Substitutions in a minibinder against a YdaS family protein

The target was a YdaS family helix-turn-helix protein from Curvibacter.

Target sequence: MNILDTAIQAEGGVGNLAKALGIGQSNVSNWRGRGIPRGWQTVLLDRYGPNKTQAADGKKRRARTQQTIGA

Starting binder sequence: SIYEPYVRLMADFLAEAIGVDEEAVRRELLRRVEEAMRRGLDPADGFAEAASESLREVLERIEDPELRRSVSEQGRGMIAYAREKIRAAQ

Here is the predicted structure of the unmutated complex.
Amino acid sequence: MNILDTAIQAEGGVGNLAKALGIGQSNVSNWRGRGIPRGWQTVLLDRYGPNKTQAADGKKRRARTQQTIGA
Amino acid sequence: SIYEPYVRLMADFLAEAIGVDEEAVRRELLRRVEEAMRRGLDPADGFAEAASESLREVLERIEDPELRRSVSEQGRGMIAYAREKIRAAQ
Repeated sequence: MNILDTAIQAEGGVGNLAKALGIGQSNVSNWRGRGIPRGWQTVLLDRYGPNKTQAADGKKRRARTQQTIGA
Repeated sequence: SIYEPYVRLMADFLAEAIGVDEEAVRRELLRRVEEAMRRGLDPADGFAEAASESLREVLERIEDPELRRSVSEQGRGMIAYAREKIRAAQ
């Protein structure tokens, strides 16, 4: 399962993912057919990739003291 | 620095959007972040201001309204993501 499908599943749908990322739903929909821009692929891997262990309900992520991508 | 990975991330997105060299975009974006910080902004706000300026310049080069809107929305989302990460780390 690719990272986009993982992200969609974690958030409960394309619309919910778009809201979580702060972009339009059409942007997410278009990624399926056109591919994910490299920068957004990095963001998706950070939030939903193998390095995370948290549920994607959003509560713990809003605390902002949890995980950071460092230099 | 805590913002350099996000400068690279944003520059990669912007450069891909208009088909230009990522290194040139990255260098200019980094310069803007450093200038904003010299004016007294913290790293998160400095990054957000600098990246917004670079995004605006990229958007001016996109003629297709649908593509411009798409890049604008994605660019603003990426800036918000990066700002939050930098703020959490600073």

All structures and binding outcomes described here were computed, not measured.

In step 1, the binder substitution Y81D was strongly disfavored by the calculation relative to the parent, the best design so far. Tyr81, in binder helix 4, had rested against target Val43 and Arg47 and hydrogen-bonded to Asp46. The variant could not be placed reliably, probably because aspartate removed the ring and brought negative charge near target Asp46.

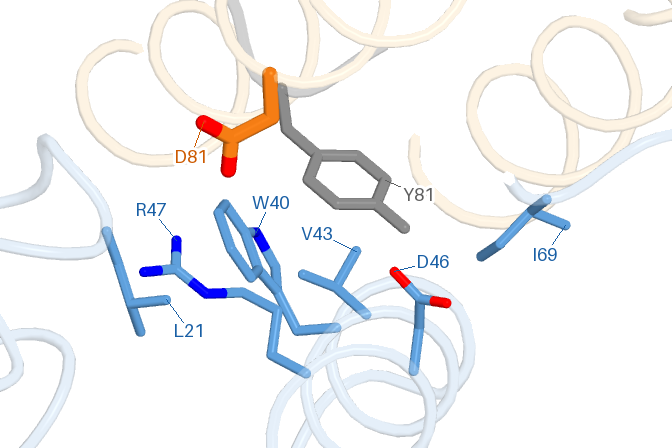
Y81D overlaid on the parent's pose near target Val43, Asp46 and Arg47, with the old side chain gray, the new one orange and target residues blue. Dashes in these pictures mark polar contacts in a single prediction; the discussion ignores those that don't recur across predictions.

Step 2 combined L9F and Q74M, and computed binding went down. In helix 1, Phe9 kept leucine's contact with target Thr42 but lost Gly39. In helix 4, Met74 could not reproduce glutamine's hydrogen bond to target Trp31 and no longer packed against Trp40. Either loss could have mattered.

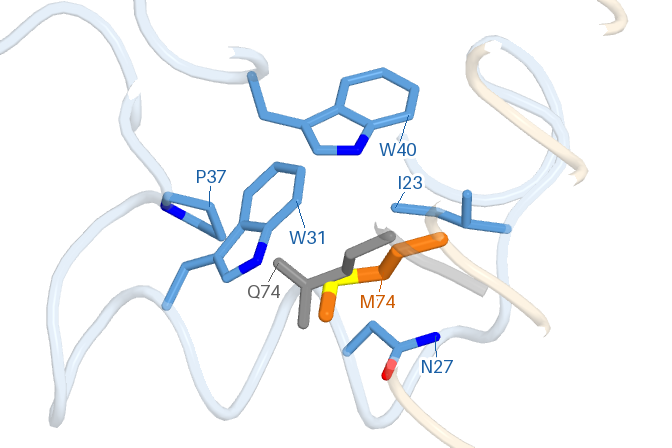
Q74M beside target Asn27, Trp31 and Trp40.

In step 3, M78S was predicted to impair binding. Met78 of helix 4 had covered target Gly39 and Trp40, whereas serine hydrogen-bonded to Trp40. The binder shifted, gaining hydrogen bonds to target Gly24 and Asn27, but its Phe13 lost contact with Trp40. Polar bonds apparently could not replace nonpolar packing here.

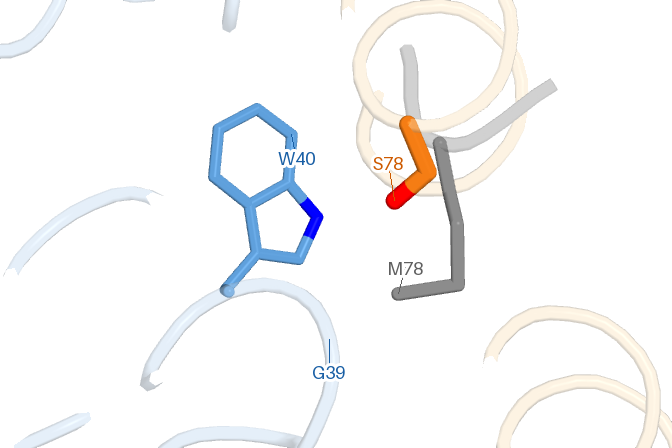
M78S beside target Gly39 and Trp40.

Step 4, G77V with Y81E, was predicted to be severely damaging, and no dependable binding arrangement emerged. Gly77 of helix 4 had only grazed target Leu21, Gly22, Ile23 and Trp40. Valine may have crowded this space, although glutamate at 81 also exchanged the ring for an acid near target Asp46.

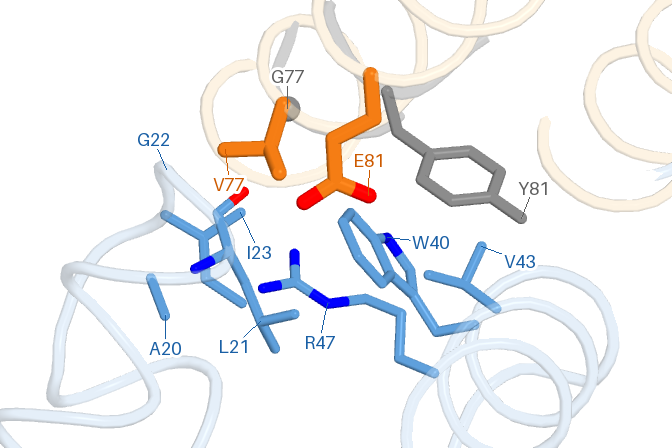
G77V and Y81E overlaid on the parent's pose near target Leu21, Trp40 and Val43.

For G77F and A89R in step 5, the predicted effect was strongly negative. The complex could not be modelled with confidence. Since binder Ala89 had no consistent contact with the target, the likelier cause was a bulky ring in the space left by Gly77.

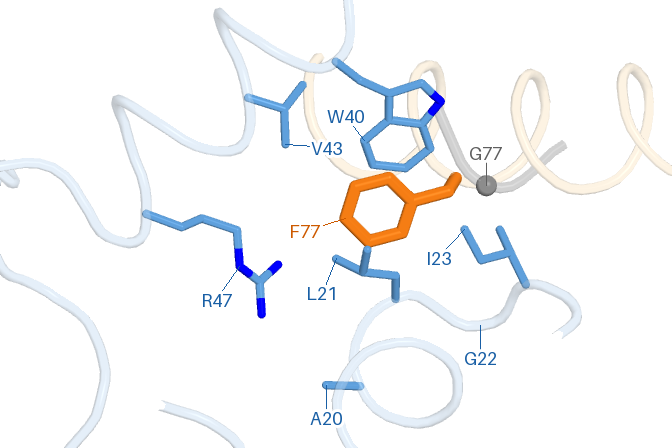
G77F beside target Leu21, Ile23 and Trp40.

In step 6, D12S with E73D was predicted to improve binding. Glu73 of helix 4 had only brushed the target, but the shorter aspartate packed against Ile23 and hydrogen-bonded to Asn27 and the Gly24 backbone. In helix 1, Ser12 replaced aspartate's packing and salt bridge with a hydrogen bond to target Arg38. Binder Glu22 gained a salt bridge to that arginine, and binder Gln74 a hydrogen bond to Asn27. The two contributions could not be separated, and both substitutions entered the parent.

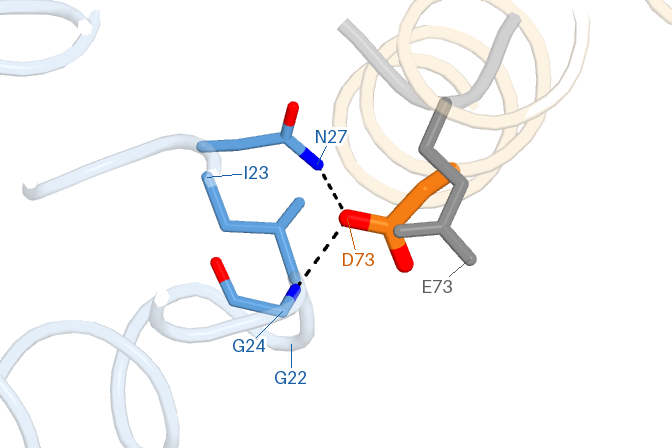
E73D beside target Ile23, Gly24 and Asn27.

Q74S, in step 7, was disfavored by the calculation. Glutamine had hydrogen-bonded to target Asn27 and Trp31 and packed against both, as well as Trp40. Serine retained only the main-chain hydrogen bond to Trp40, suggesting that polarity without sufficient reach was inadequate.

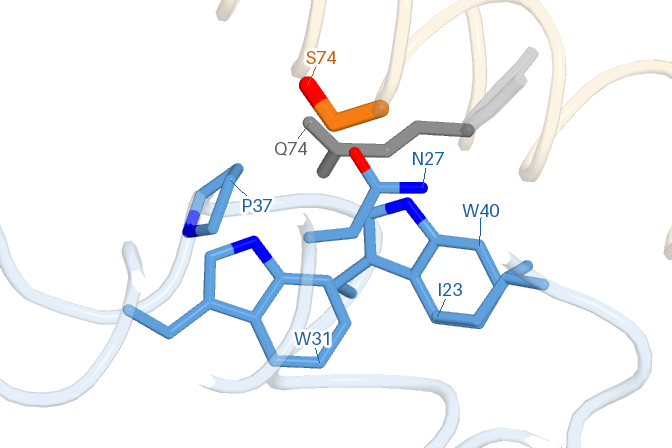
Q74S beside target Asn27, Trp31 and Trp40.

Step 8 paired S70N with Q74S, and computed binding went down. Besides the same losses at 74, Asn70 in helix 4 gave up serine's hydrogen bond to target Asn27 and merely skimmed Arg34. Binder Glu16 gained packing against target Arg38, but binder Asp73 lost contact with target Ile23, and Tyr81 lost its bond to target Asp46.

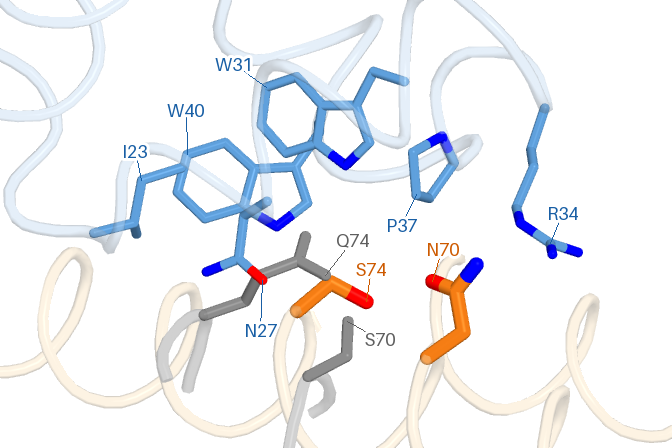
S70N and Q74S near target Asn27, Trp31, Arg34 and Trp40.

In step 9, Q74R with M78R was predicted to impair binding severely, leaving the binder's position uncertain. Both original residues had lain against target Trp40. Two long, charged side chains were probably difficult to bury there, and glutamine's amide was also sacrificed.

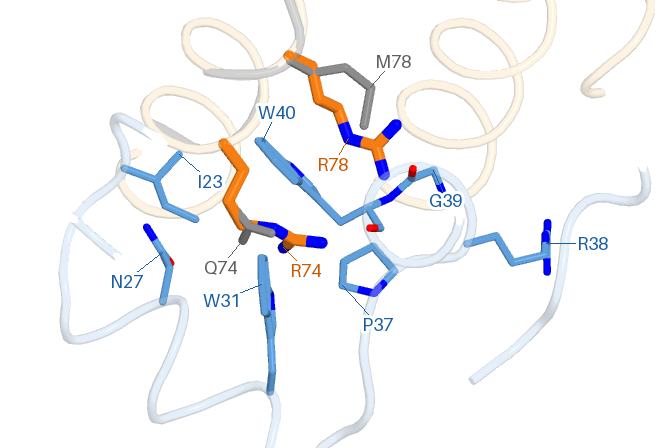
Q74R and M78R overlaid on the parent's pose near target Trp31, Gly39 and Trp40.

The predicted effect of S70N with K85L, in step 10, was negative. Asn70 touched target Asn27 but lacked serine's hydrogen bond. Leu85 in helix 4 could not form lysine's salt bridge to target Asp46 and only glanced off Thr65 and Gln67. Either missing polar interaction might have been responsible.

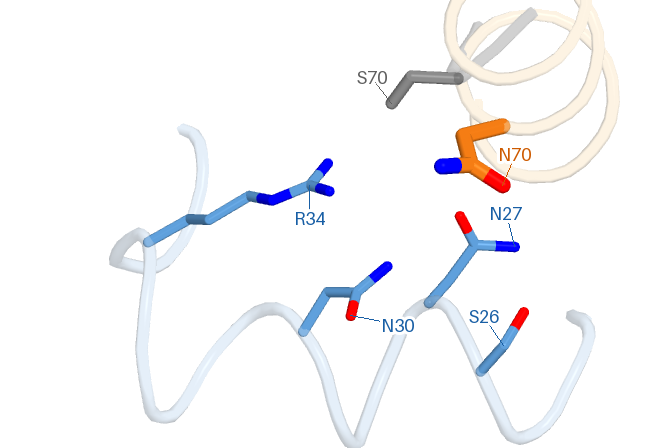
S70N beside target Asn27, Asn30 and Arg34.

Step 11, S12T with Q74V, was strongly disfavored by the calculation and yielded no trustworthy complex. Threonine preserved the hydroxyl with which Ser12 had bonded to target Arg38. Valine was the more suspect change, being short and unable to supply side-chain hydrogen bonds to target Asn27 and Trp31.

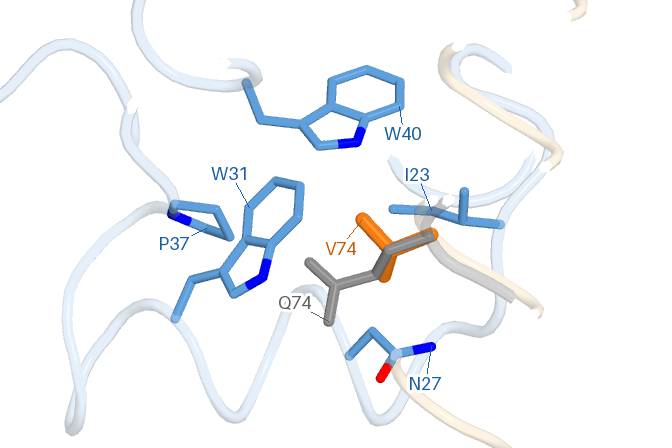
Q74V beside target Asn27, Trp31 and Trp40.

With Q74F and Y81I in step 12, computed binding went down sharply, and the model could not settle on an arrangement. These hydrophobic replacements removed the groups that had hydrogen-bonded to target Asn27, Trp31 and Asp46. Nonpolar bulk alone seemed insufficient.

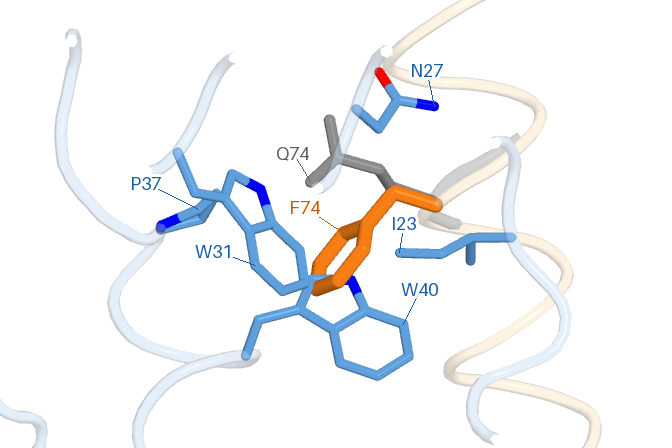
Q74F overlaid on the parent's pose near target Asn27, Trp31 and Trp40.

In step 13, S70A with Y81I was predicted to be highly damaging, again without a reliable placement. Alanine lacked the hydroxyl that had engaged target Asn27, while isoleucine lacked tyrosine's ring and its reach to target Asp46. The damage could not be assigned to either alone.

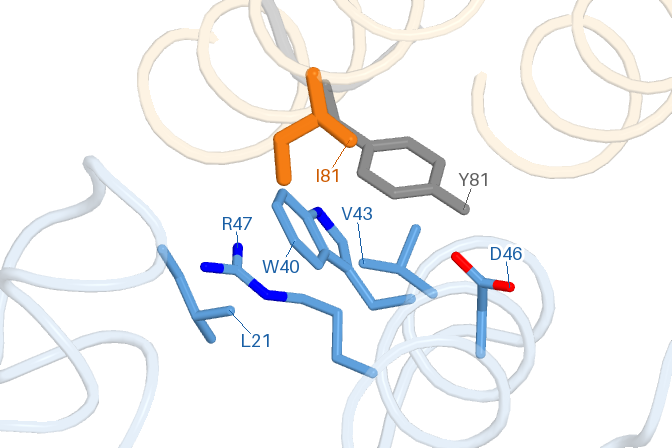
Y81I overlaid on the parent's pose near target Val43, Asp46 and Arg47.

Step 14 introduced L9V and A80R, which together were favored by the calculation. Valine kept leucine's contacts with target Gly39 and Thr42 but lost Val43. Ala80 in helix 4 had made no lasting contact, whereas arginine reached the backbone of target Gly22. This added hydrogen bond plausibly helped, although neither substitution was tested alone. Both were carried forward.

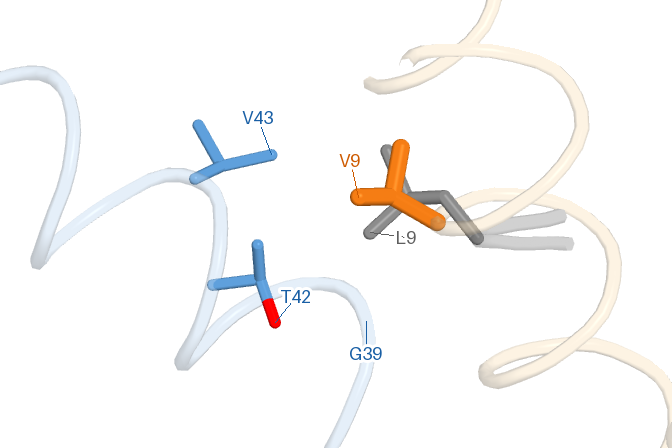
L9V beside target Gly39, Thr42 and Val43.

In step 15, E16Q with D73L was predicted to impair binding. Gln16 in helix 1 preserved glutamate's packing and its hydrogen bond to the backbone of target Arg38. Leu73, however, lost aspartate's packing against target Ile23 and its bonds to Gly24 and Asn27. Binder Gln74 also lost its bond to Asn27, so the contacts pointed toward position 73.

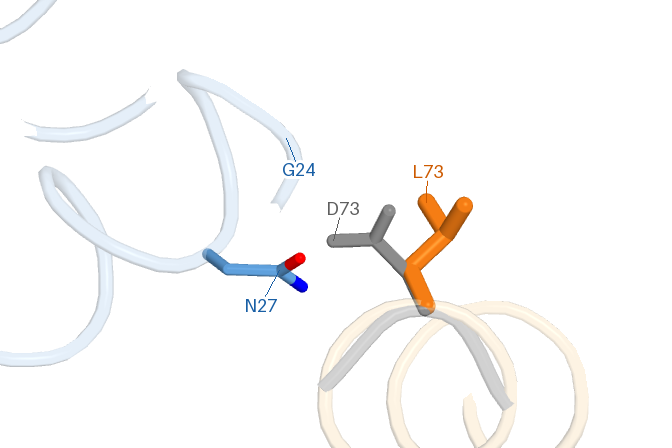
D73L beside target Gly24 and Asn27, with the parent overlaid on the variant's pose.

E60A, in step 16, was predicted to be tolerated, with essentially no change. Neither glutamate nor alanine at this helix 3 position made persistent contact with the target. The parent was retained.

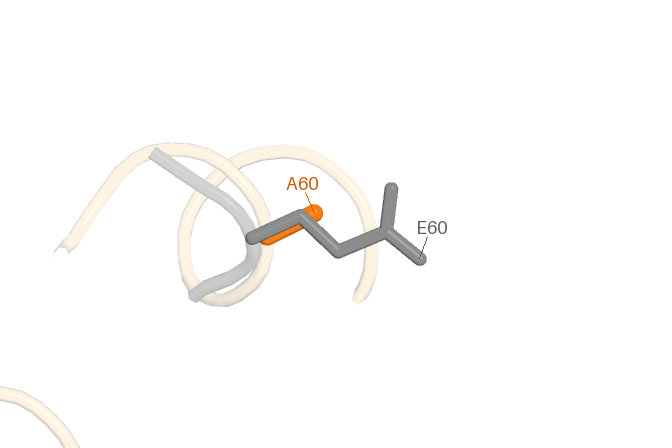
E60A, with no target residue close enough to be drawn.

In step 17, M78I was predicted to be advantageous and joined the parent. Isoleucine maintained methionine's packing against target Trp40 but lost Gly39, so the contacts did not explain the gain. A less flexible hydrophobic side chain may have suited the tryptophan surface better.

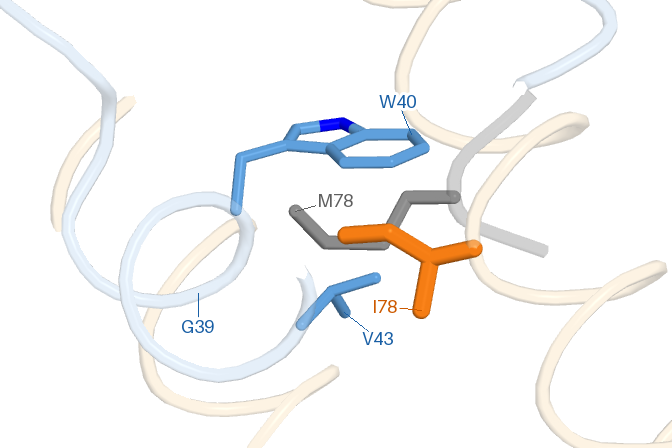
M78I beside target Gly39, Trp40 and Val43.

Step 18, V9W with G77F, had a strongly negative predicted effect, and no credible complex was obtained. Val9 had sat against target Gly39 and Thr42, and Gly77 close to Leu21, Ile23 and Trp40. Large rings at either position could have held the proteins apart.

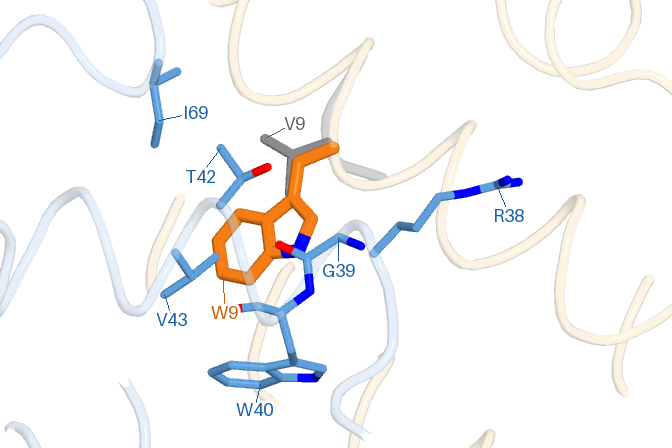
V9W overlaid on the parent's pose near target Gly39, Thr42 and Val43.

In step 19, D73R was disfavored by the calculation. Arginine made only glancing contacts, losing the packing against target Ile23 and the hydrogen bonds to Gly24 and Asn27. Binder Gln74 again lost its bond to Asn27. Together with the glutamate and leucine variants, this suggested that the site preferred a short hydrogen-bond acceptor.

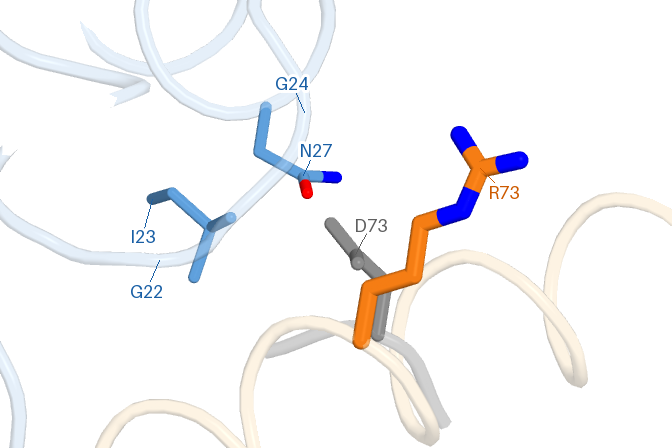
D73R beside target Ile23, Gly24 and Asn27.

The best design was that of step 17, carrying L9V, D12S, E73D, M78I and A80R. Its predicted binding was far better than that of the starting design, and its interface was modelled with confidence.

Final binder sequence: SIYEPYVRVMASFLAEAIGVDEEAVRRELLRRVEEAMRRGLDPADGFAEAASESLREVLERIEDPELRRSVSDQGRGIIRYAREKIRAAQ

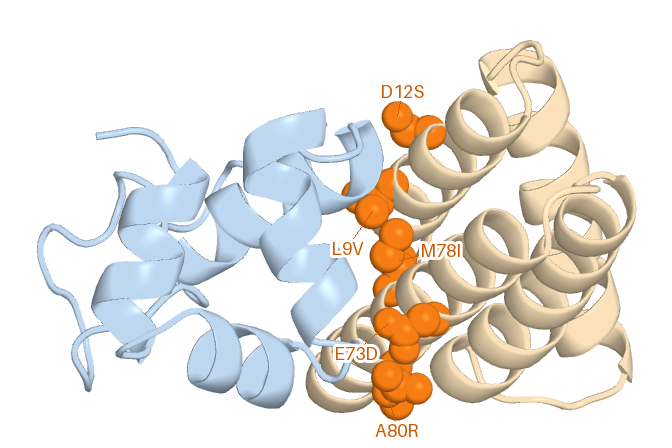
The final complex, with the target pale blue, the binder pale orange and side chains that differ from the start as orange spheres.

Overall, the predictions favored a binder whose helix 4 combined well-placed polar groups with compact hydrophobic packing. Binder Ser70, Asp73 and Gln74 converged on target Asn27, with the short aspartate also bonding to the Gly24 backbone and the glutamine amide reaching Trp31. Ile78 supplied a nonpolar surface for target Trp40, Arg80 reached the Gly22 backbone, and Tyr81 offered a ring for Val43 and Arg47 and a hydroxyl for Asp46. From helix 1, the small aliphatic Val9 met target Gly39 and Thr42, Phe13 covered Pro37 and Trp40, and Glu16 engaged Arg38.

The predictions argued against replacing binder Gln74 or Tyr81, placing leucine or arginine at 73, or putting a polar residue at 78. Variants that enlarged Gly77, put an aromatic ring at 9 or replaced Ser70 were also disfavored, although that evidence came only from paired substitutions.